Shaping a nanobody against TolA

The target is TolA from Pseudomonadales, a protein of the Tol-Pal system that helps maintain the bacterial outer membrane. The site combines a helix with a nearby strand.

Target sequence, possibly a single domain: MEAIQKDEAEVVEAVDTSESDQQLDEITQYKALIQQTMKRYWARPPSARNDMVVDLSISLLPGGEVKSVVIDRSSGNGAFDNSAVQAVQKAGRFSVPSDPVLFDRHFRHFKMRFKPDDLRY

Starting nanobody: QVKLQESGGGLVQPGESLTLSCAVSVRIYGNSKLGWYRQAPGKQREMVASISDDGSRKYLDSVKGRFTVSRDNTKNTVKLQMNSLKPEDTAIYYCNAELEIYGIVSDYWGQGTQVTVSS

Modelled complex:
């Protein structure tokens, strides 16, 4: 009974794209950790301005190892763009949930809108 | 935490109208895209309508002129007005929000609401 219900629930959850309150909190916490990791590894180039934005597409392996990073939309400043890419590469790994469903939905492939303003304190 | 909750689905006759509504649990900021997807049994999920933060709207060709998507950022809602419904519109309709959280842009989905147009 429980194995059959678990299998049905997993199939239903595979077609159901909503998350529980606890799962939503977890996803948000890991996104904050990813931003913190970018802040830790980002080396601000002298030409960076606070209004610059670069869009990155990032792919991870299970466990959070960086598989690839690609610039989707340049800021118009090559030094800034490269600094964001280098931060991802230097980090090498991000903290991600161990639940394979949450990982696949929210972390295996994601876009980062990287802005100096998001990293200010 | 981000939650999307759809409402307004049901059983209707061909030619009738329904309004779907989706409540989003966080404030909708700039750089967001909201919309509606649908999935009939045995078919792939398809985009029905979307509305970008600049107000641009896109529609599936088969629903153009019949469906209208709108958003109200002050109420954190997105709506889909569905007129002249056809049996082919029968599906589970999902609210979608592409939101930026901590610099990460991801899709969030509701649990879906059933729309059935009798044949």
């Amino acid at each position: 009974m429980e194995a059959i219900q678990k299998d049905e629930a997993e199939v239903v959850e595979a077609v159901d794209t909503s998350e529980s309150d606890q799962q939503l909190d977890e996803i948000t916490q890991y996104k904050a950790l990813i931003q913190q990791t970018m802040k830790r590894y980002w080396a601000r180039p002298p030409s960076a301005r606070n209004d610059m934005v670069v869009d990155l597409s990032i792919s991870l392996l299970p466990g959070g190892e960086v598989k690839s990073v690609v610039i989707d939309r340049s800021s118009g400043n090559g030094a800034f763009d490269n600094s964001a890419v280098q931060a991802v590469q230097k980090a090498g790994r991000f903290s991600v949930p161990s639940d394979p469903v949450l990982f696949d939905r929210h972390f295996r492939h994601f876009k980062m809108r990287f802005k100096p303003d998001d990293l200010r304190y | 935490q981000v939650k999307l909750q759809e409402s307004g689905g049901g059983l209707v006759q061909p030619g009738e109208s329904l309004t779907l509504s989706c409540a989003v649990s966080v404030r909708i900021y700039g750089n967001s895209k909201l919309g509606w997807y649908r999935q009939a049994p045995g078919k792939q999920r398809e985009m029905v309508a979307s509305i970008s933060d600049d107000g641009s709207r896109k529609y599936l060709d088969s629903v153009k002129g019949r469906f209208t998507v709108s958003r109200d950022n002050t109420k954190n809602t997105v709506k889909l007005q569905m007129n002249s419904l056809k049996p082919e519109d029968t599906a589970i309709y999902y609210c979608n929000a592409e939101l930026e959280i901590y610099g990460i842009v991801s899709d969030y989905w509701g649990q879906g609401t059933q729309v059935t147009v009798s044949s």

All structures and effects on binding described here come from a predictive model, not from experiments. Residues are numbered sequentially along each chain, without an antibody scheme.

At the start, the nanobody relies mainly on its third binding loop, CDR3. Its Tyr102 lies on the target helix, Ile104 reaches between helix and strand, and Gly103 and Val105 form backbone hydrogen bonds with the strand. Each round mutates the baseline, the best design so far.

Problem 1. What does Y102S, in CDR3, do?

Solution. It is predicted to bind worse and is dropped. The tyrosine ring lies against target Thr28, Lys31, Ala32 and Gln35. Serine is probably too small to cover that stretch of helix, though the variant has no reliable pose to confirm this.

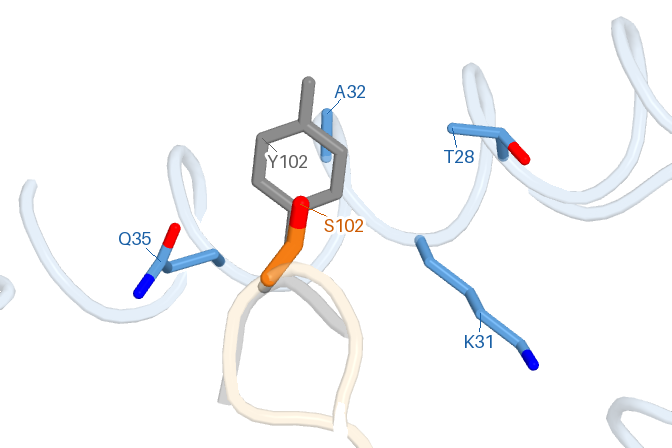
Y102S near target Thr28, Lys31, Ala32 and Gln35, with the old side chain gray, the new one orange and target residues blue. Each close-up shows one of several predicted models, with close polar atoms joined by dashes; the description keeps to bonds found in a majority of the models.

Problem 2. How does S106T, which adds a methyl group in CDR3, fare?

Solution. The calculation favors it, and it becomes the baseline. Both serine and threonine only graze target Lys31, so their contacts do not explain the gain. The pose shifts, perhaps because branched threonine suits an extended backbone.

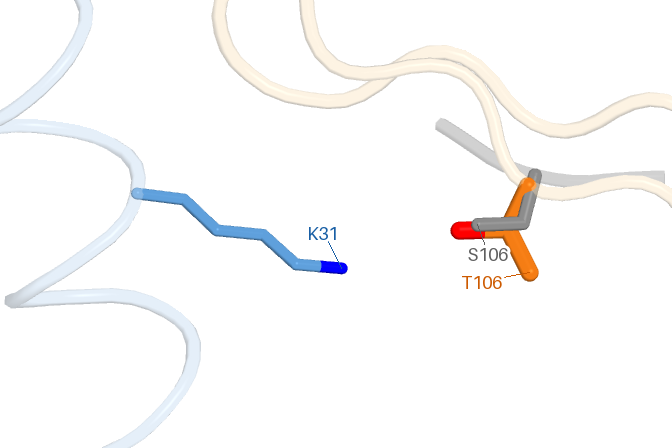
S106T beside target Lys31, with the old binder laid onto the new pose.

Problem 3. What follows from L99V and I101L in CDR3?

Solution. The pair scores above the baseline and is carried forward. Position 99 has no consistent target contact either way. Ile101 brushes target Thr28 and Lys31, whereas Leu101 rests on Thr28, which binder Tyr102 leaves as the pose shifts. Leucine may fit the helix better, but neither mutation is tested alone.

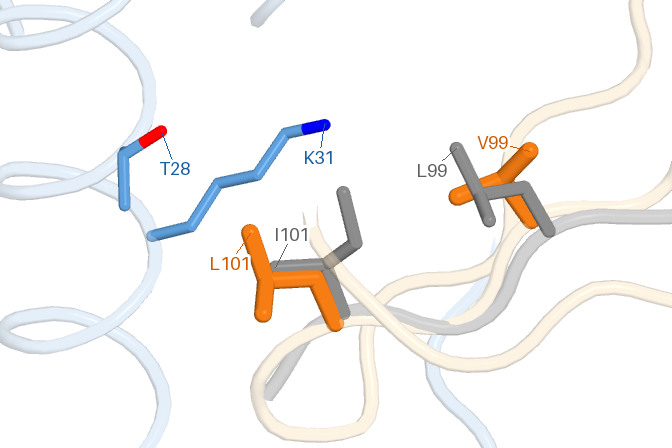
I101L and L99V with target Thr28 and Lys31.

Problem 4. What happens when Y29Q, in the CDR1 loop, joins L101K and V105G?

Solution. The modelled interaction gets far weaker, and the baseline stays. Originally Tyr29 touches target Leu24, Leu101 meets target Thr28, and Val105 lies against the target's Lys111 and Arg113. The variant cannot be placed with confidence. Lost nonpolar surface and glycine's flexibility could both contribute.

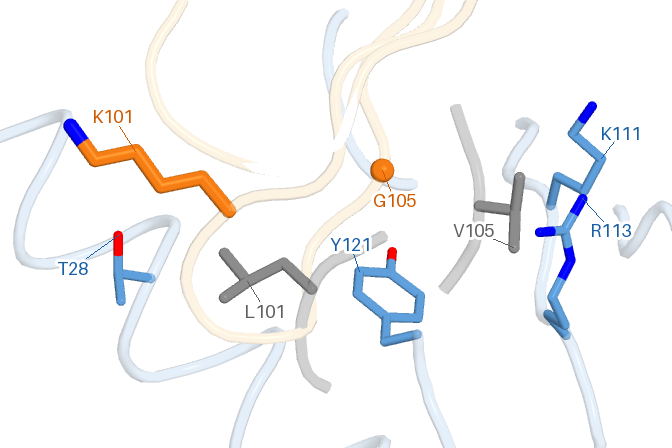
V105G and L101K with target Thr28, Lys111, Arg113 and Tyr121.

Problem 5. How do Y29I, Y102N and T106P compare with the baseline?

Solution. They score far below it and are discarded, with no dependable pose. The mutations remove one ring from target Leu24 and another from target Lys31, Ala32 and Gln35. Thr106 only skims that lysine, but proline restricts the backbone and may distort the loop.

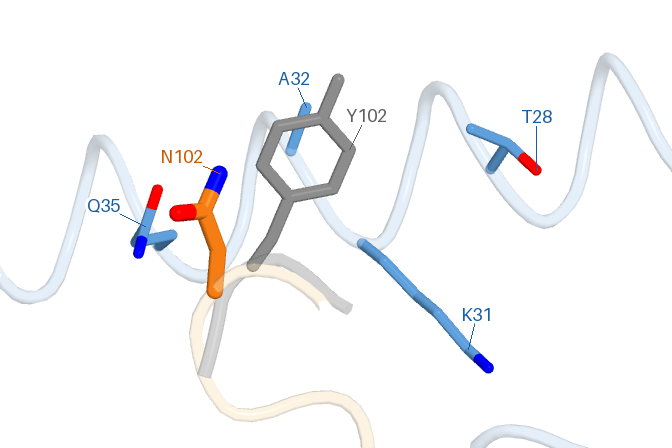
Y102N near target Thr28, Lys31, Ala32 and Gln35, with the variant laid onto the earlier pose.

Problem 6. What is the effect of L101P, G103K and V105L?

Solution. The calculation strongly disfavors them, so the baseline stands. Leu101 contacts target Thr28, while Gly103 and Val105 pair with the backbone of target Arg113 and Lys111. The variant's pose is uncertain. Proline might bend the loop out of register, and lysine adds positive charge beside an already basic strand.

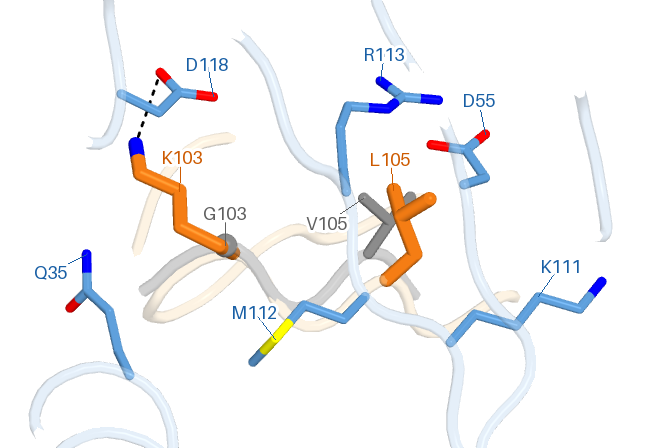
G103K and V105L with target Gln35, Lys111, Met112 and Arg113.

Problem 7. Where do E100M and G103Q, both in CDR3, leave the design?

Solution. Predicted binding is about unchanged, and the baseline is retained. Met100 keeps glutamate's packing against target Arg113 but loses its salt bridges to target Arg113 and Lys115, along with a like-charge approach to Asp118.

In the shifted pose, Gln103 preserves the backbone pairing. It adds hydrogen bonds to target Gln35 and the Arg113 backbone, and touches target Gln35, Met112 and Leu119. Gains and losses may cancel, but position 103 evidently has room for a side chain.

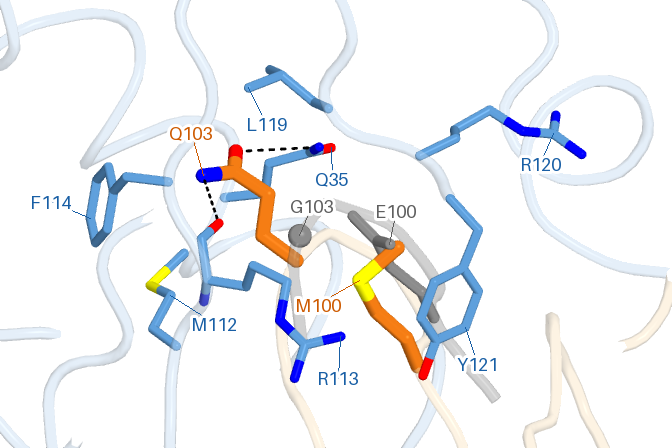
G103Q and E100M with target Gln35, Met112, Arg113 and Leu119.

Problem 8. What comes of Y102R, I104V and T106P?

Solution. This variant is predicted to bind far worse and is set aside, lacking a trustworthy pose. Flexible, charged arginine replaces the ring beside target Lys31, where it may be repelled. Valine shortens the side chain lying against target Lys31, Ile34 and Phe110, and proline again constrains position 106. Their effects cannot be separated.

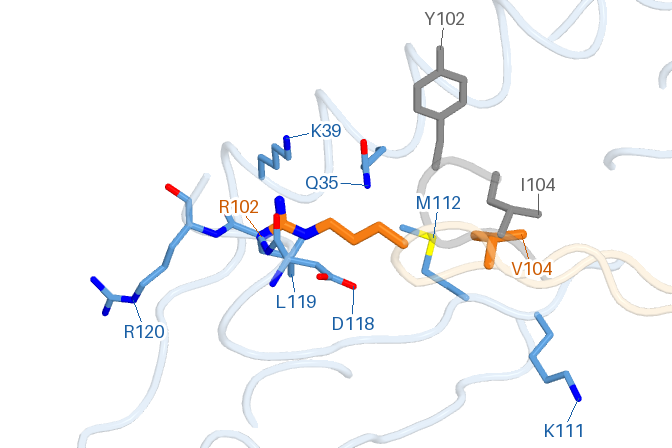
Y102R and I104V near target Gln35, Lys39, Lys111 and Met112, with the variant laid onto the earlier pose.

Problem 9. How does the design respond to Y29N, L101I and V105A?

Solution. It scores far below the baseline and is not kept. The nanobody docks differently. Position 29 leaves target Leu24 and just reaches Arg120, while position 101 moves from target Thr28 to Gln35, Asp118 and Tyr121. Position 105 loses its backbone pairing and packing on the strand, merely brushing target Lys31 and Gln35. Alanine may be too small to hold the loop there.

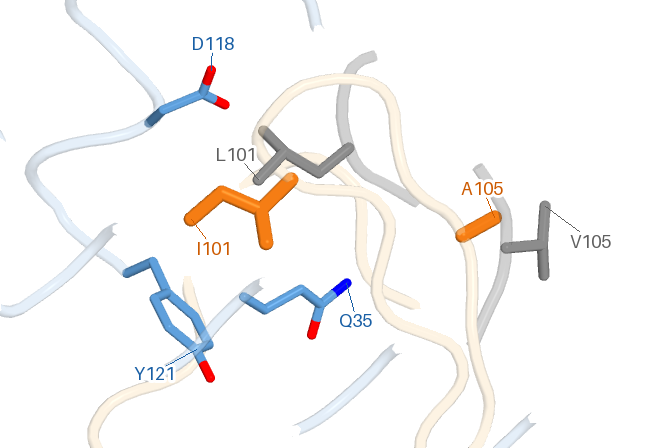
L101I and V105A near target Gln35, Asp118 and Tyr121, with the old binder laid onto the new pose.

Problem 10. What do Y29F in CDR1 and V105F and D107Y in CDR3 do together?

Solution. The modelled interaction gets stronger, and all three enter the baseline. Phe105 keeps valine's backbone bond to target Lys111 and its packing against Lys111 and Arg113, whose long side chains can suit an aromatic ring. Phe29 lacks tyrosine's contact with target Leu24. Position 107 trades a salt bridge to target Lys111 for light contact with that residue and His106.

As the pose shifts, framework Val2 of the binder pairs with the backbone of target Glu19 and settles against Glu19 and Leu24. Binder Glu98 and Glu100 lose their salt bridges to target Arg113 and Lys115, respectively. This round alone cannot assign the credit.

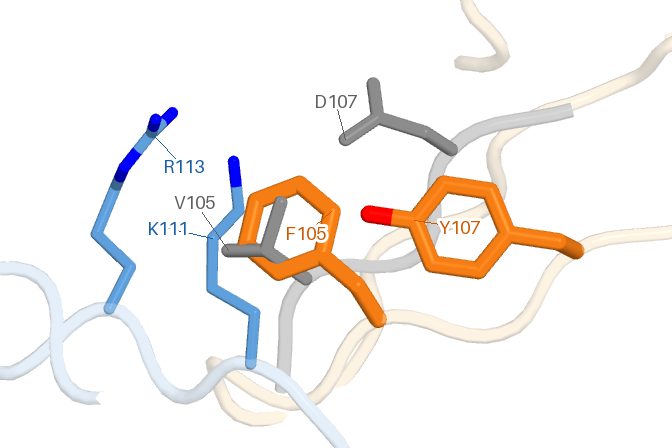
V105F and D107Y with target Lys111 and Arg113.

Problem 11. What results from I28Y in CDR1 with Y102K and F105M?

Solution. The set is heavily disfavored by the calculation and is dropped. Ile28 hardly meets target Leu24, but Tyr102 covers target Lys31, Ala32 and Gln35, and Phe105 covers target Lys111 and Arg113. Losing both rings is a plausible cause, though no reliable pose shows what their replacements do.

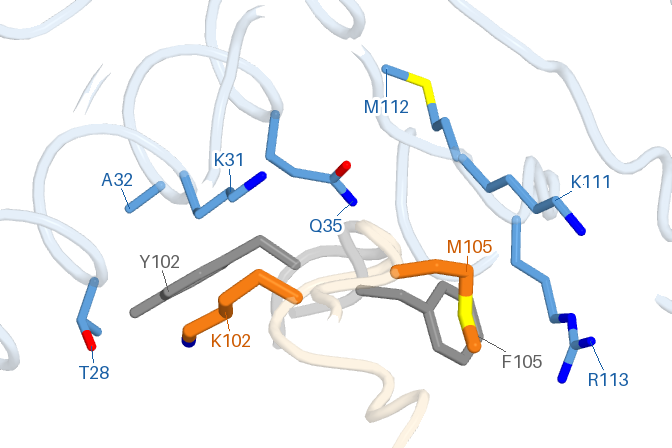
F105M and Y102K with target Lys31, Gln35, Lys111 and Arg113.

Problem 12. What does F105V do by itself?

Solution. The reversion is predicted to bind worse, so Phe105 stays. Valine keeps the same target partners, Lys111 and Arg113, but the pose shifts and binder Val2 loses its contacts. The salt bridges from binder Glu98 and Glu100 return without making up the difference. This isolates a benefit of phenylalanine, perhaps through broader packing or the orientation it gives the nanobody.

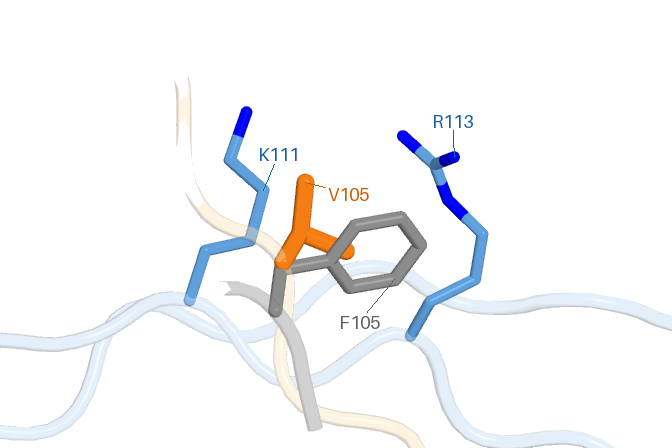
F105V with target Lys111 and Arg113.

Problem 13. What if V99L accompanies F105V?

Solution. The modelled interaction gets weaker, leaving the baseline in place. Leu99 lacks the backbone hydrogen bond that Val99 now makes to target Lys31. Val105 holds the strand and the same salt bridges return, but binder Lys3 leaves target Ser18 and binder Arg27 loses its bonds to target Asp21. Val2 keeps its contacts here, so their loss cannot explain this decline.

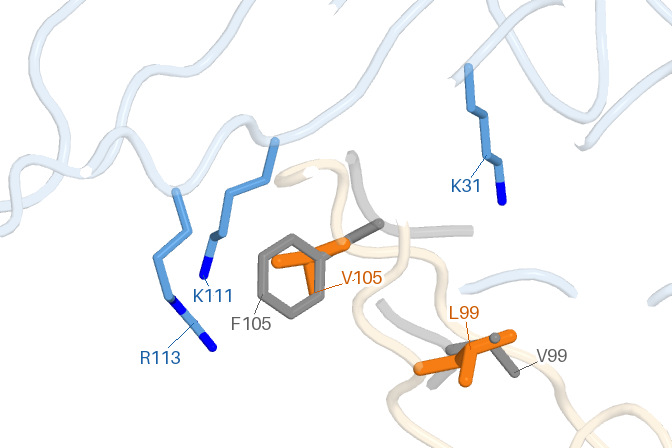
F105V and V99L with target Lys31, Lys111 and Arg113.

Problem 14. How do L101V, F105V and Y107D fare?

Solution. They score below the baseline and are not adopted. Val101 rests on target Lys31, which leucine now only grazes, while Asp107 finds no steady partner in place of tyrosine's light contacts. Val105 holds the strand, and the Val2 contacts again give way to the glutamate salt bridges. The resemblance to round 12 suggests that F105V contributes.

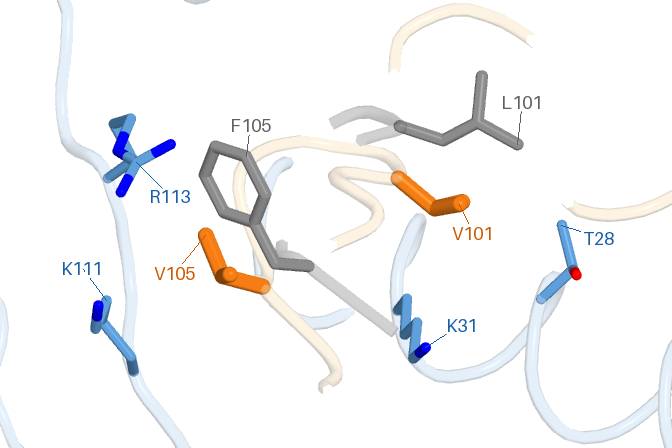
F105V and L101V with target Thr28, Lys31, Lys111 and Arg113.

Problem 15. What happens with I104Y and T106Y?

Solution. The pair is predicted to bind far worse and is rejected. In the baseline, Ile104 nestles among target Lys31, Ile34, Phe110 and Met112, while Thr106 now hydrogen-bonds to target Lys31 and lies against it and His106. Tyrosine may be too bulky at either place, but the variant gives no credible pose to inspect.

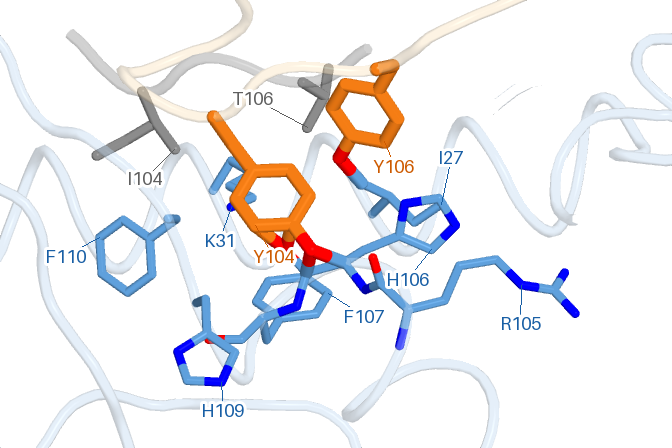
I104Y and T106Y with target Ile27, Lys31, His106 and Phe110.

Problem 16. What is the effect of E100D and Y108F in CDR3?

Solution. The variant scores about level with the baseline, which is retained. The shorter Asp100 gives up a marginal contact with target Arg113. Phe108 keeps tyrosine's packing against target Glu19 and His106 and adds Leu24. In the shifted pose, target Lys31 gains packing from binder Leu101, but loses that of Thr106 and its hydrogen bonds to the Val99 and Ile104 backbones. These changes may offset each other.

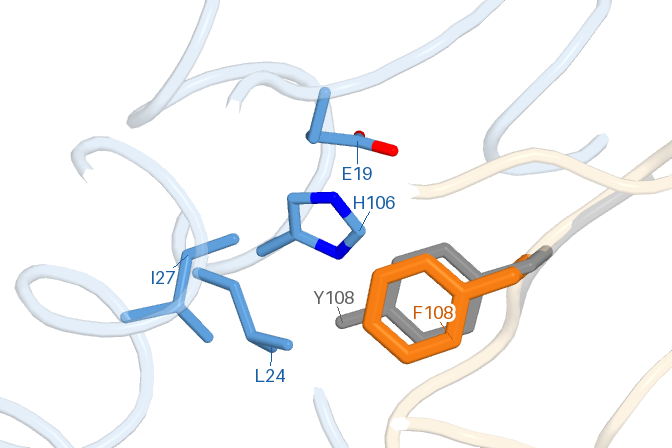
Y108F with target Glu19, Leu24, Ile27 and His106.

The best design overall comes from round 10 and carries Y29F, L99V, I101L, V105F, S106T and D107Y. It is predicted to bind far better than the start, with moderate confidence in its modelled interface.

Final nanobody: QVKLQESGGGLVQPGESLTLSCAVSVRIFGNSKLGWYRQAPGKQREMVASISDDGSRKYLDSVKGRFTVSRDNTKNTVKLQMNSLKPEDTAIYYCNAEVELYGIFTYYWGQGTQVTVSS

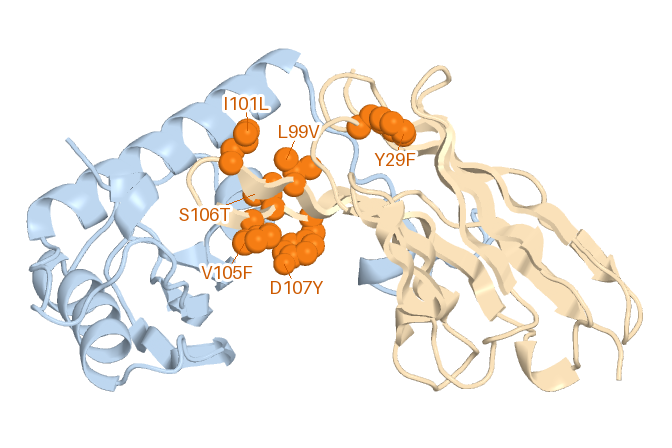
The whole final complex, with the target pale blue, the binder pale orange and side chains that differ from the start as orange spheres.

Against this target, the predictions favor a CDR3 that pairs with the strand through the backbone of positions 103 and 105 while covering the helix. They favor tyrosine at 102 on the helix, phenylalanine over valine at 105 against target Lys111 and Arg113, and threonine over serine at 106. Isoleucine at 104 appears to suit the largely hydrophobic patch between helix and strand, though it is never varied alone. Around this core, the binder's first three residues, Arg27, Tyr108 and Trp109 extend the interface along the target from Thr17 to Asp25.

Binder positions 100, 103 and 108 tolerate some change, and extra salt bridges do not guarantee stronger predicted binding. The calculation argues against removing the ring at 102 or 105. On the less direct evidence of combined mutations, it also disfavors proline at 101 or 106, very small residues at 105, and tyrosines at 104 and 106 together.